Designing an antibody Fv against a bacterial acyl carrier protein

The site on this bacterial acyl carrier protein posed a problem of charge. Aspartates and glutamates crowded its loops and short helices, among a few nonpolar and aromatic side chains. A binder covering such a surface must make up for the water it strips from the carboxylates while also fitting the uncharged parts.

Target sequence: MLEETIKSLTCQTLKIRPEVYSEELGAGDVPEWDSLGHMNLLMATERHFGIAFDVGDSIEIETIGDLVEMVRKYTASGAPPG

Starting Fv: VH: EVQLVESGGGLVQPGGSLRLSCAASEFTVSSFSMSWVRQAPGKGLEWVSVITVLGFILYADSVKGRFTISRDSSKNTLYLQMNSLRAEDTAVYYCARSRRRRYMAYWGQGTLVTVSS VL: DIQMTQPPSPLFASVGDRVTITCRASQSIGTKLAWYQQKPGKAPKLLIYKASTLLSGVPSRFSGSGSETEFTLTISSLQPDDFATYYCQQAKKLPRTFGQGTKVEIK

A model of the two together, with the target as the first chain:
Amino acid sequence: MLEETIKSLTCQTLKIRPEVYSEELGAGDVPEWDSLGHMNLLMATERHFGIAFDVGDSIEIETIGDLVEMVRKYTASGAPPG
Amino acid sequence: EVQLVESGGGLVQPGGSLRLSCAASEFTVSSFSMSWVRQAPGKGLEWVSVITVLGFILYADSVKGRFTISRDSSKNTLYLQMNSLRAEDTAVYYCARSRRRRYMAYWGQGTLVTVSS
Amino acid sequence: DIQMTQPPSPLFASVGDRVTITCRASQSIGTKLAWYQQKPGKAPKLLIYKASTLLSGVPSRFSGSGSETEFTLTISSLQPDDFATYYCQQAKKLPRTFGQGTKVEIK
Repeated sequence: MLEETIKSLTCQTLKIRPEVYSEELGAGDVPEWDSLGHMNLLMATERHFGIAFDVGDSIEIETIGDLVEMVRKYTASGAPPG
Repeated sequence: EVQLVESGGGLVQPGGSLRLSCAASEFTVSSFSMSWVRQAPGKGLEWVSVITVLGFILYADSVKGRFTISRDSSKNTLYLQMNSLRAEDTAVYYCARSRRRRYMAYWGQGTLVTVSS
Repeated sequence: DIQMTQPPSPLFASVGDRVTITCRASQSIGTKLAWYQQKPGKAPKLLIYKASTLLSGVPSRFSGSGSETEFTLTISSLQPDDFATYYCQQAKKLPRTFGQGTKVEIK
């Protein structure tokens, strides 16, 4: 399921325990989710799902909920129109 | 307790400049998304600008190119440099600490900027 | 930009009344909505985020509901401290936008 995959990617990439994870978790909420962690998470997500977030959409990703919504958007349409 | 204290407001002529400061206590300004929100006398709230944890910056169209948000971690202070001020910029300016970039959970008491000839 | 519409002010009420304030978004925002209380000469105070989640320390007489485009703030039994202006704010997109406010005044 999409949410379970994103949970696995997030915990693995950020090196955080599953009990810290929630859709409310956001950049800066834990020390592991700093600027480098954020970039690594977005890149790992793009790589896994075969997608590429445009700049406008990337700016809107701050929380896990944002990431889930954005992955749904990009995987439902295949790739951004352009 | 988390506190935000704005300063630097005052009376200024159109075309002038002011720099607002927001001193933070009990947290580090660079660890949270920080916003400026303004309220013209007798009017509602208008979001002005944000600087995110990761350093991304966005402005309302009404101030873009004239206002600059910044922060100084060594002084634990958020700033708003306001240039080319107009009468419609007259407002109480609040700084706020956002919860997850979305919700302004902590607010200062505001500083009044009056732009009048 | 997402426009937020609140009903005309003021809304007159008495202590003990059940007060309902509505907010409409010009497009779907899911549950990404906040409610703020503001008293004259004071900064706004966050009451509710995610449409229905009370901030710690907010009295339980406040509740929020709704999703997508229609949202409601409810005060179950109005207290003297609750006479104030209430703003909704969408949190779906930048720029963040606010409703024009609904002032609750004593009847």

All structures and outcomes here were computed, not measured, with binding judged from predicted complexes. Numbering is sequential along each chain, rather than by an antibody scheme. Binder residues are marked VH or VL, and unmarked residues belong to the target. Each design was compared with its parent, the best design up to that point.

In the starting model, VH Arg100 and VL Lys50 formed salt bridges with Glu24, VH Arg101 with Glu62, VH Arg102 with Asp66, and VL Lys32 and Lys92 with Glu69. VH Ser33 hydrogen-bonded to Glu62, and VH Leu54 lay against Ala27 and His38.

With tyrosine in place of VL Lys93, the complex was predicted to form less readily. The lysine had only grazed Glu60, and the variant could not be placed reliably on the target. A positive charge may have helped near this acidic loop, but so faint a contact explained little. The parent stayed.

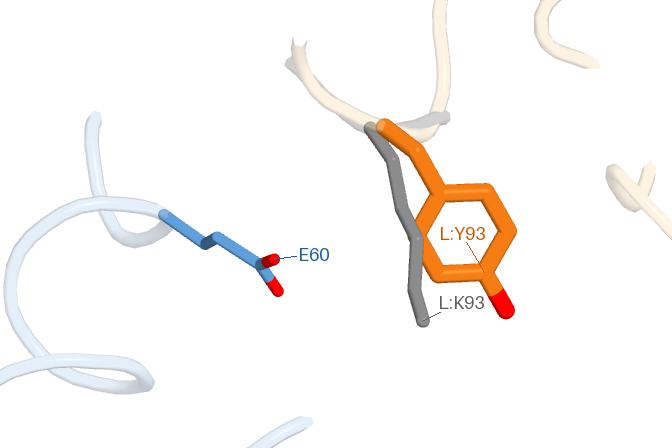
Tyrosine in place of VL Lys93 near Glu60, laid onto the parent's pose, with the old side chain gray, the new one orange and target residues blue. Here and below, any dashes link polar atoms that lie close in one sampled model; a bond that most other predictions lack is treated as absent in the text.

Assessed with lysine in place of VH Arg100, the binder performed about like the parent in prediction. The arginine had paired with Glu24, whereas the lysine paired with Asp29 and leaned on Thr63. VH Arg102 gained contact with Glu60 as VH Arg101 stopped packing against Glu62. One acidic partner seemed about as useful as another, and the arginine was retained.

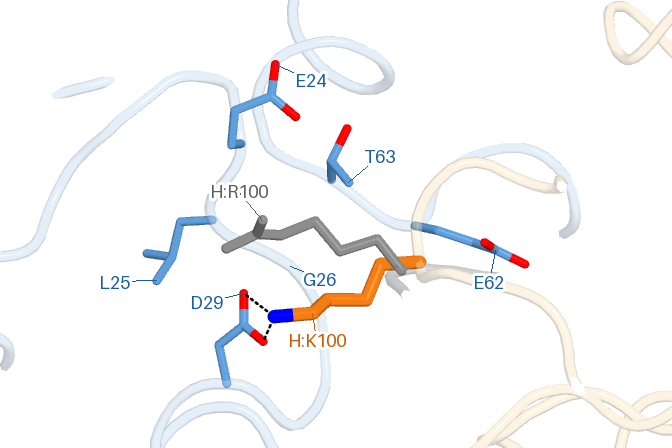
Lysine in place of VH Arg100, with Glu24, Asp29 and Thr63.

Modeled next was tyrosine in place of VL Leu94, which appeared to enhance binding. The leucine had made no lasting contact. The tyrosine lay against Ile59 and Glu60 and made a backbone hydrogen bond to Glu60, while VH Phe56 settled against His38. The larger ring probably reached surface that leucine had left uncovered. This design became the parent.

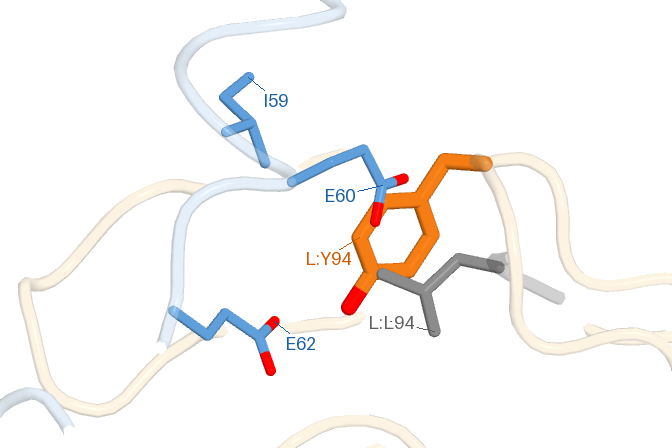
Tyrosine in place of VL Leu94, with Ile59, Glu60 and Glu62.

Three mutations were made in VH: alanine in place of Val53, glycine in place of Arg101 and phenylalanine in place of Met104. Predicted binding was essentially unchanged. VH Arg101 had hydrogen-bonded to the Ala27 backbone and rested on Glu62, while the glycine bonded to Glu62 through its own backbone. VH Ala53 brushed Ala27, VH Leu54 gained Trp33, and VH position 104 stayed clear of the target. The arginine looked dispensable, but none of the mutations was kept.

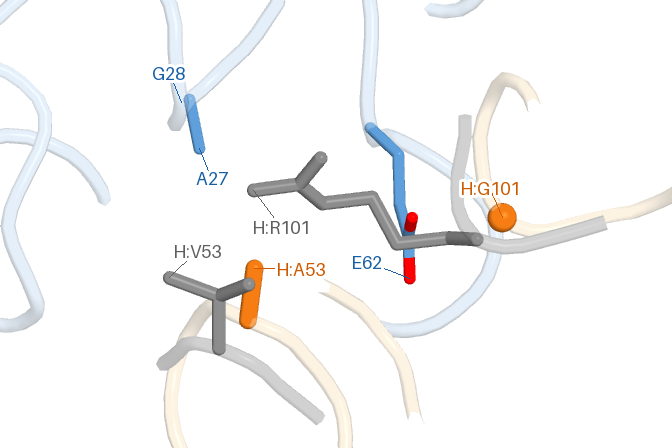
Glycine in place of VH Arg101 and alanine in place of VH Val53, with Ala27, Gly28 and Glu62.

With serine in place of VH Leu54, threonine in place of VH Phe56 and tyrosine in place of VL Lys50, the complex was predicted to form far less readily. In the parent, VH Leu54 had covered Ala27, Asp34 and His38 and made a backbone hydrogen bond to Ser35. VH Phe56 had covered His38 and Ile59, while VL Lys50 only skimmed Glu24. No dependable pose emerged, plausibly because small polar side chains could not replace that packing. The set was dropped.

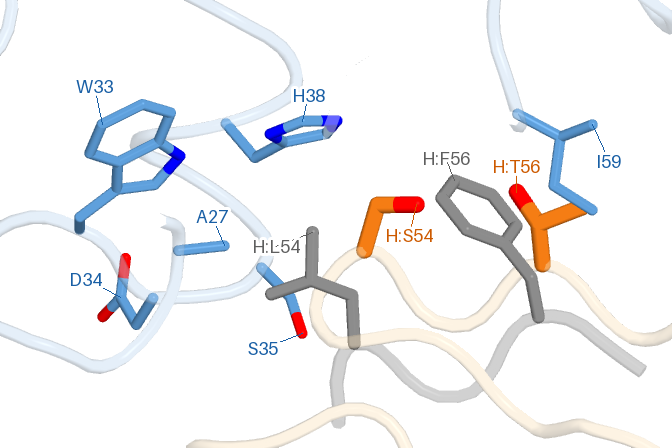
Serine in place of VH Leu54 and threonine in place of VH Phe56, with Ala27, His38 and Ile59.

Given tyrosine in place of VH Leu54 and phenylalanine in place of VH Arg102, the binder fell far below the parent in prediction. The arginine had bridged Glu60 and Asp66 and hydrogen-bonded to the Glu60 backbone, which a phenyl ring cannot do. The variant's placement was uncertain, and either mutation could have been responsible. Both were discarded.

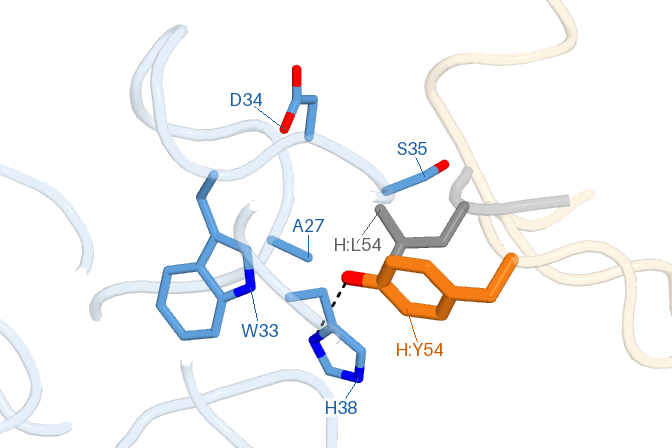
Tyrosine in place of VH Leu54, with Ala27, Trp33, Asp34 and His38.

A model with phenylalanine in place of VH Leu54, isoleucine in place of VH Arg101 and tyrosine in place of VH Arg102 appeared to bind much more weakly. VH Phe54 met Ala27, Trp33 and His38 but lacked the bond to Ser35, and VH Phe56 left His38. VH Ile101 rested on Glu62 without bonding to Ala27, and VH Tyr102 offered only glancing contact where salt bridges had been. Added nonpolar surface apparently did not repay the lost polar bonds, and the parent stood.

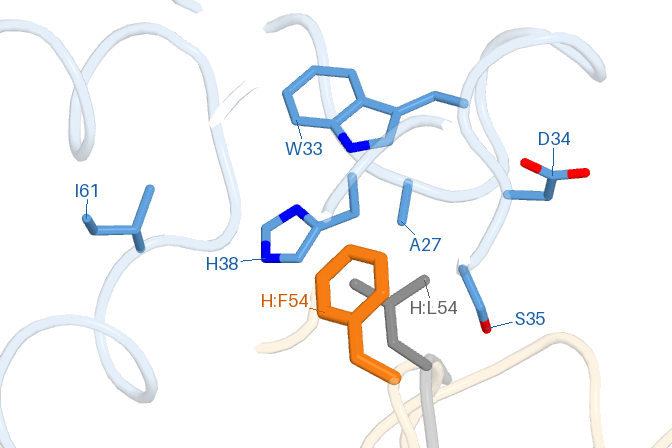
Phenylalanine in place of VH Leu54, with Ala27, Trp33, Ser35 and His38.

The binder then received aspartate in place of VH Leu54, asparagine in place of VH Arg99 and leucine in place of VL Lys93. The predicted outcome was a steep decline, with no trustworthy pose. VH Arg99 and VL Lys93 had made little or no contact, but the aspartate would have put a carboxylate near Asp34. All three mutations also made the binder more negative, a likely handicap against an acidic target. None was kept.

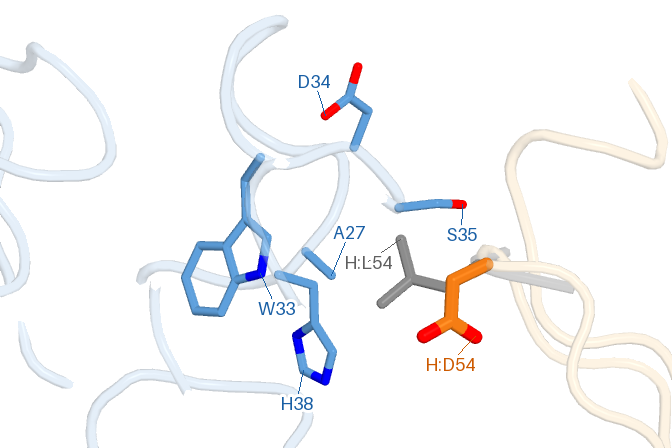
Aspartate in place of VH Leu54, laid onto the parent's pose, with Ala27, Asp34 and His38.

With leucine in place of VL Lys92, the complex was predicted to form more readily. The lysine's salt bridge with Glu69 disappeared, and the leucine only brushed Glu60, so the contacts did not account for the gain. A salt bridge can return less than it costs in lost hydration, which may have applied here. This design became the parent.

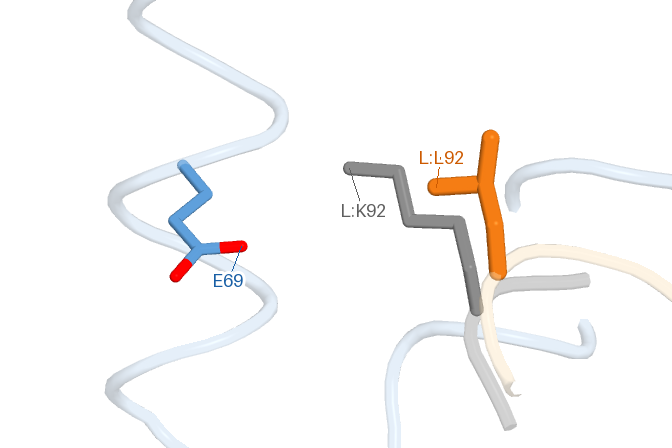
Leucine in place of VL Lys92, with Glu69.

Assessed with arginine in place of VL Tyr94 and histidine in place of VL Arg96, the binder underperformed the parent in prediction. VL Arg94 bridged Glu60 and Glu62 and bonded to the Ile59 backbone, but lacked the tyrosine's packing on Ile59. VL His96 reduced a salt bridge with Glu60 to a hydrogen bond. VH Ser33 gained a bond to Glu62, and VH Leu54 lost its bond to Ser35. The new ion pairs seemingly did not offset the losses, and the parent stayed.

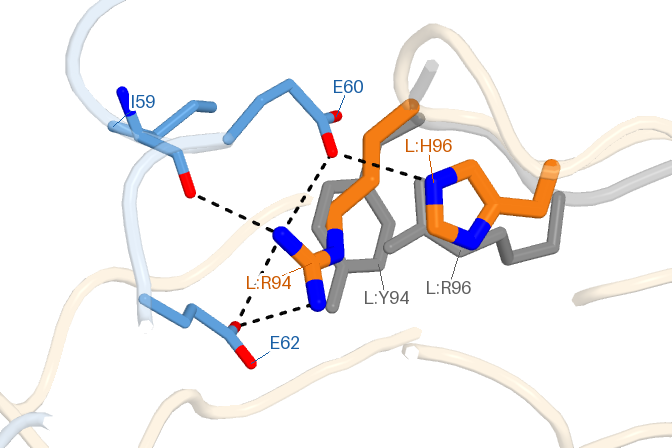
Arginine in place of VL Tyr94 and histidine in place of VL Arg96, with Ile59, Glu60 and Glu62.

Lysine in place of VH Ser31, leucine in place of VH Ser98 and glycine in place of VH Arg101 were modeled together and appeared to enhance binding. The arginine had contacted Gly26, Ala27 and Glu62 and paired with Asp29, whereas the glycine scarcely reached Glu62. VH Lys31 grazed Gly28, VH Leu98 made no steady contact, and VH Ser33 bonded to Glu62. Removing a bulky side chain may have let the loop settle, but no single mutation could be credited. All three were carried forward.

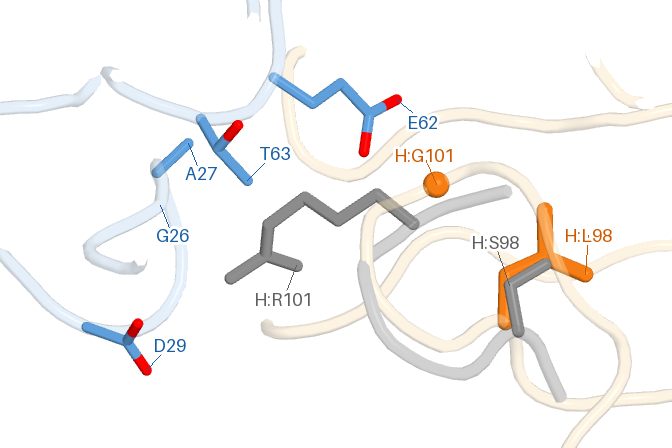
Glycine in place of VH Arg101 and leucine in place of VH Ser98, with Gly26, Ala27, Asp29 and Glu62.

One mutation was made, asparagine in place of VH Arg102, and predicted binding declined sharply. Short and neutral, the asparagine lost the salt bridges with Glu60 and Asp66 and the bond to the Glu60 backbone. VL Lys32 picked up Asp66, and VH Arg100 engaged Asp29 and the Glu24 backbone, without rescuing the design. This pointed to a need for a long cationic side chain here, and the arginine stayed.

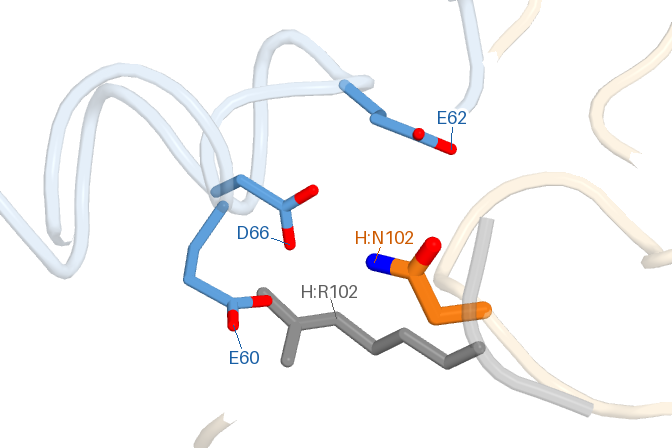
Asparagine in place of VH Arg102, with Glu60, Glu62 and Asp66.

With aspartate in place of VH Phe56 and tryptophan in place of VL Arg96, the complex was predicted to form far less readily, and no convincing pose was found. The pair removed both the ring covering His38 and Ile59 and a charge facing Glu60. Either loss could have been decisive, and both mutations were rejected.

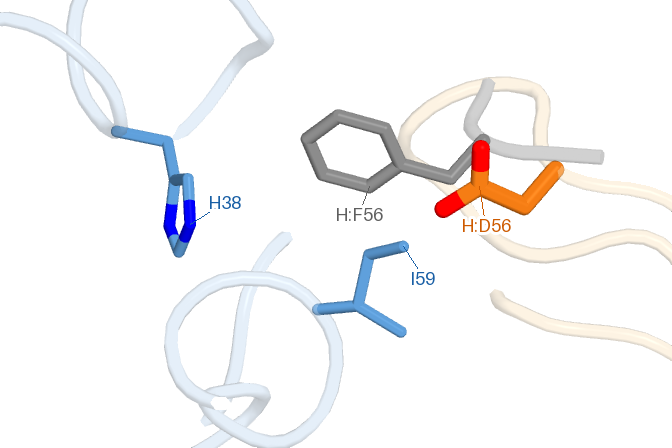
Aspartate in place of VH Phe56, with His38 and Ile59.

Carrying only glutamate in place of VH Leu54, the binder badly underperformed the parent in prediction and had no reliable placement. The leucine had nestled among Ala27, Trp33, Asp34 and His38, its backbone bonded to Ser35. A carboxylate there would probably have been partly buried and repelled by Asp34. The leucine was retained.

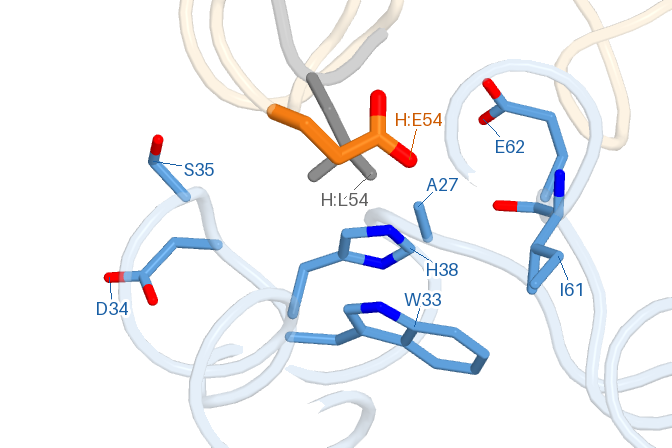
Glutamate in place of VH Leu54, with Ala27, Trp33, Asp34 and His38.

Modeling glutamate in place of VH Ala105 with tyrosine in place of VL Gly30 suggested enhanced binding. Neither position held a steady contact before or after, so the interface offered no explanation. An indirect effect on loop shape was possible. The pair joined the parent.

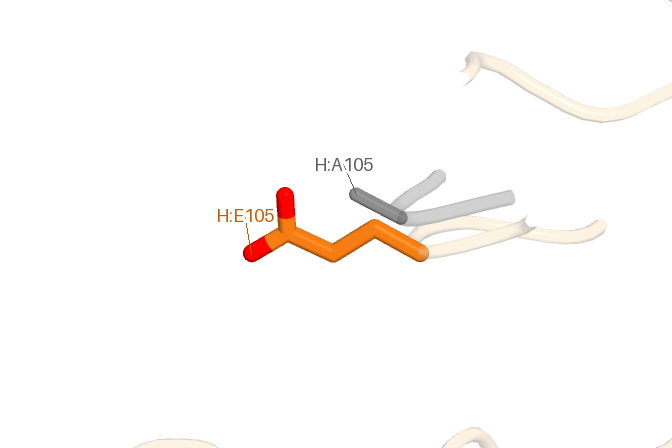
Glutamate in place of VH Ala105, with no target residue near enough to draw.

The mutations glycine in place of VH Ser33, isoleucine in place of VH Phe56 and tyrosine in place of VH Gly101 brought a large predicted decline. The tyrosine spread across Gly26, Ala27, Glu62 and Thr63, with hydrogen bonds to Asp29 and nearby backbone. However, VH Gly33 lost the bond to Glu62, VH Ile56 left His38 and Ile59, VH Leu54 lost Trp33 and Ser35, and VH Arg100 left Thr63. The new contacts apparently could not replace the established ones, and the parent stood.

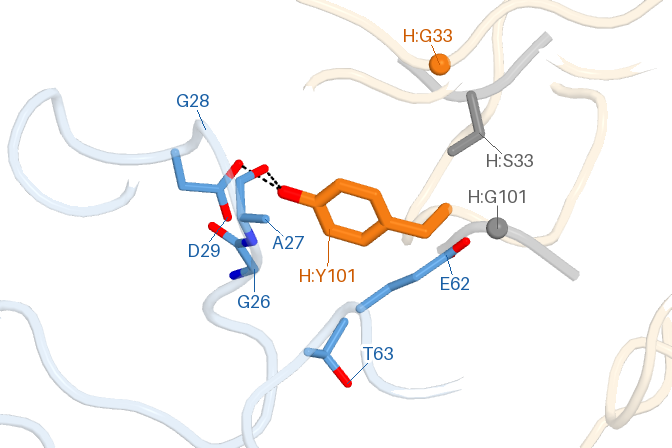
Tyrosine in place of VH Gly101 and glycine in place of VH Ser33, with Gly26, Ala27, Asp29 and Glu62.

With lysine in place of VH Arg102 and phenylalanine in place of VH Met104, the complex was predicted to form more readily. The lysine gave up the Glu60 salt bridge but still held Asp66 and the Glu60 backbone, and the phenylalanine stayed off the target. VH Gly101 gained a backbone bond to Glu62, and VL Tyr94 gained packing on Ile59. The loop may have seated better, though the credit could not be divided. This design became the parent.

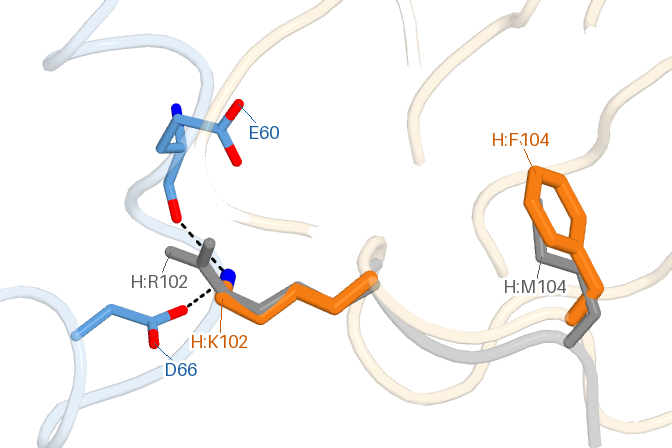
Lysine in place of VH Arg102 and phenylalanine in place of VH Met104, with Glu60 and Asp66.

Assessed with alanine in place of VL Arg96, the binder fell far short of the parent in prediction. Its salt bridge with Glu60 vanished, along with the contacts of VH Gly101 with Glu62, VH Lys102 with Asp66 and VL Tyr94 with Glu60. The arginine therefore seemed to steady both chains on this stretch of the target, and it was kept.

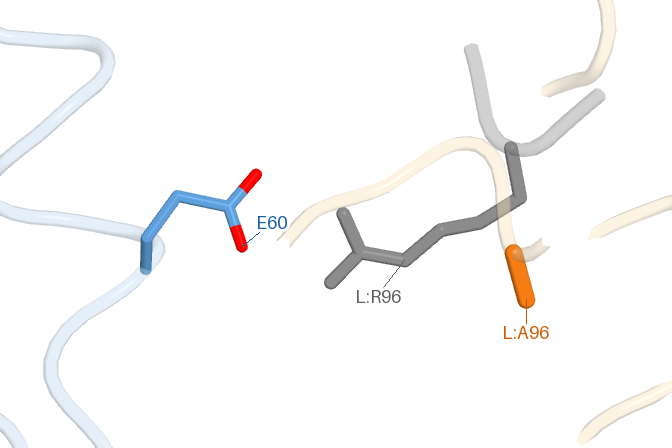
Alanine in place of VL Arg96, with Glu60.

The best design overall carried VH Lys31, Leu98, Gly101, Lys102, Phe104 and Glu105 with VL Tyr30, Leu92 and Tyr94. It was predicted to bind far better than the starting Fv, through a confidently modeled interface.

Final Fv: VH: EVQLVESGGGLVQPGGSLRLSCAASEFTVSKFSMSWVRQAPGKGLEWVSVITVLGFILYADSVKGRFTISRDSSKNTLYLQMNSLRAEDTAVYYCARLRRGKYFEYWGQGTLVTVSS VL: DIQMTQPPSPLFASVGDRVTITCRASQSIYTKLAWYQQKPGKAPKLLIYKASTLLSGVPSRFSGSGSETEFTLTISSLQPDDFATYYCQQALKYPRTFGQGTKVEIK

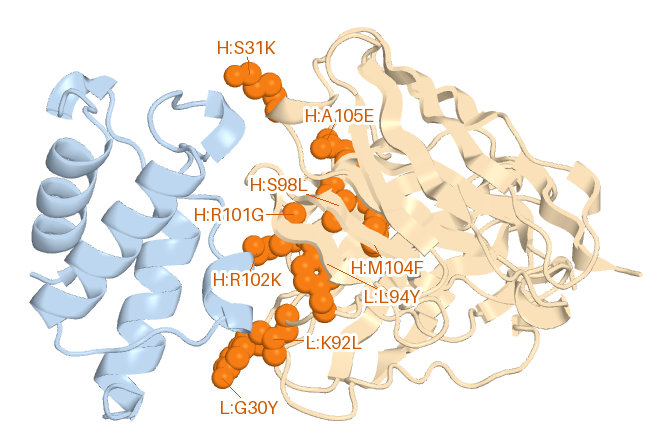
The final complex, with the target pale blue, the binder pale orange and the side chains that differ from the start as orange spheres.

Taken together, the predictions favored well-placed cations beside nonpolar packing. The clearest needs were arginine at VL 96 for Glu60, lysine or arginine at VH 102 for Asp66 and the Glu60 backbone, and leucine at VH 54 against Ala27, Trp33, Asp34 and His38. Tyrosine suited VL 94, over Ile59 and Glu60. Phenylalanine at VH 56 covered His38 and Ile59, though it was never replaced alone. Supporting these were VH Val53 on Ala27 and Glu62, VH Leu58 on Ile59, VH Ser33 and the VH Gly101 backbone bonded to Glu62, and cations at VH 100 and VL 32 facing Asp29 and Glu69.

The predictions argued against neutral residues at VH 102 or VL 96, against replacing VL Lys93 with tyrosine, and against a carboxylate at VH 54. Serine and aromatic rings at VH 54 also fared poorly, although only alongside other mutations. Nor did they reward every possible salt bridge: the favored design had shed the cations at VL 92 and VH 101 while keeping those that held Glu60 and Asp66.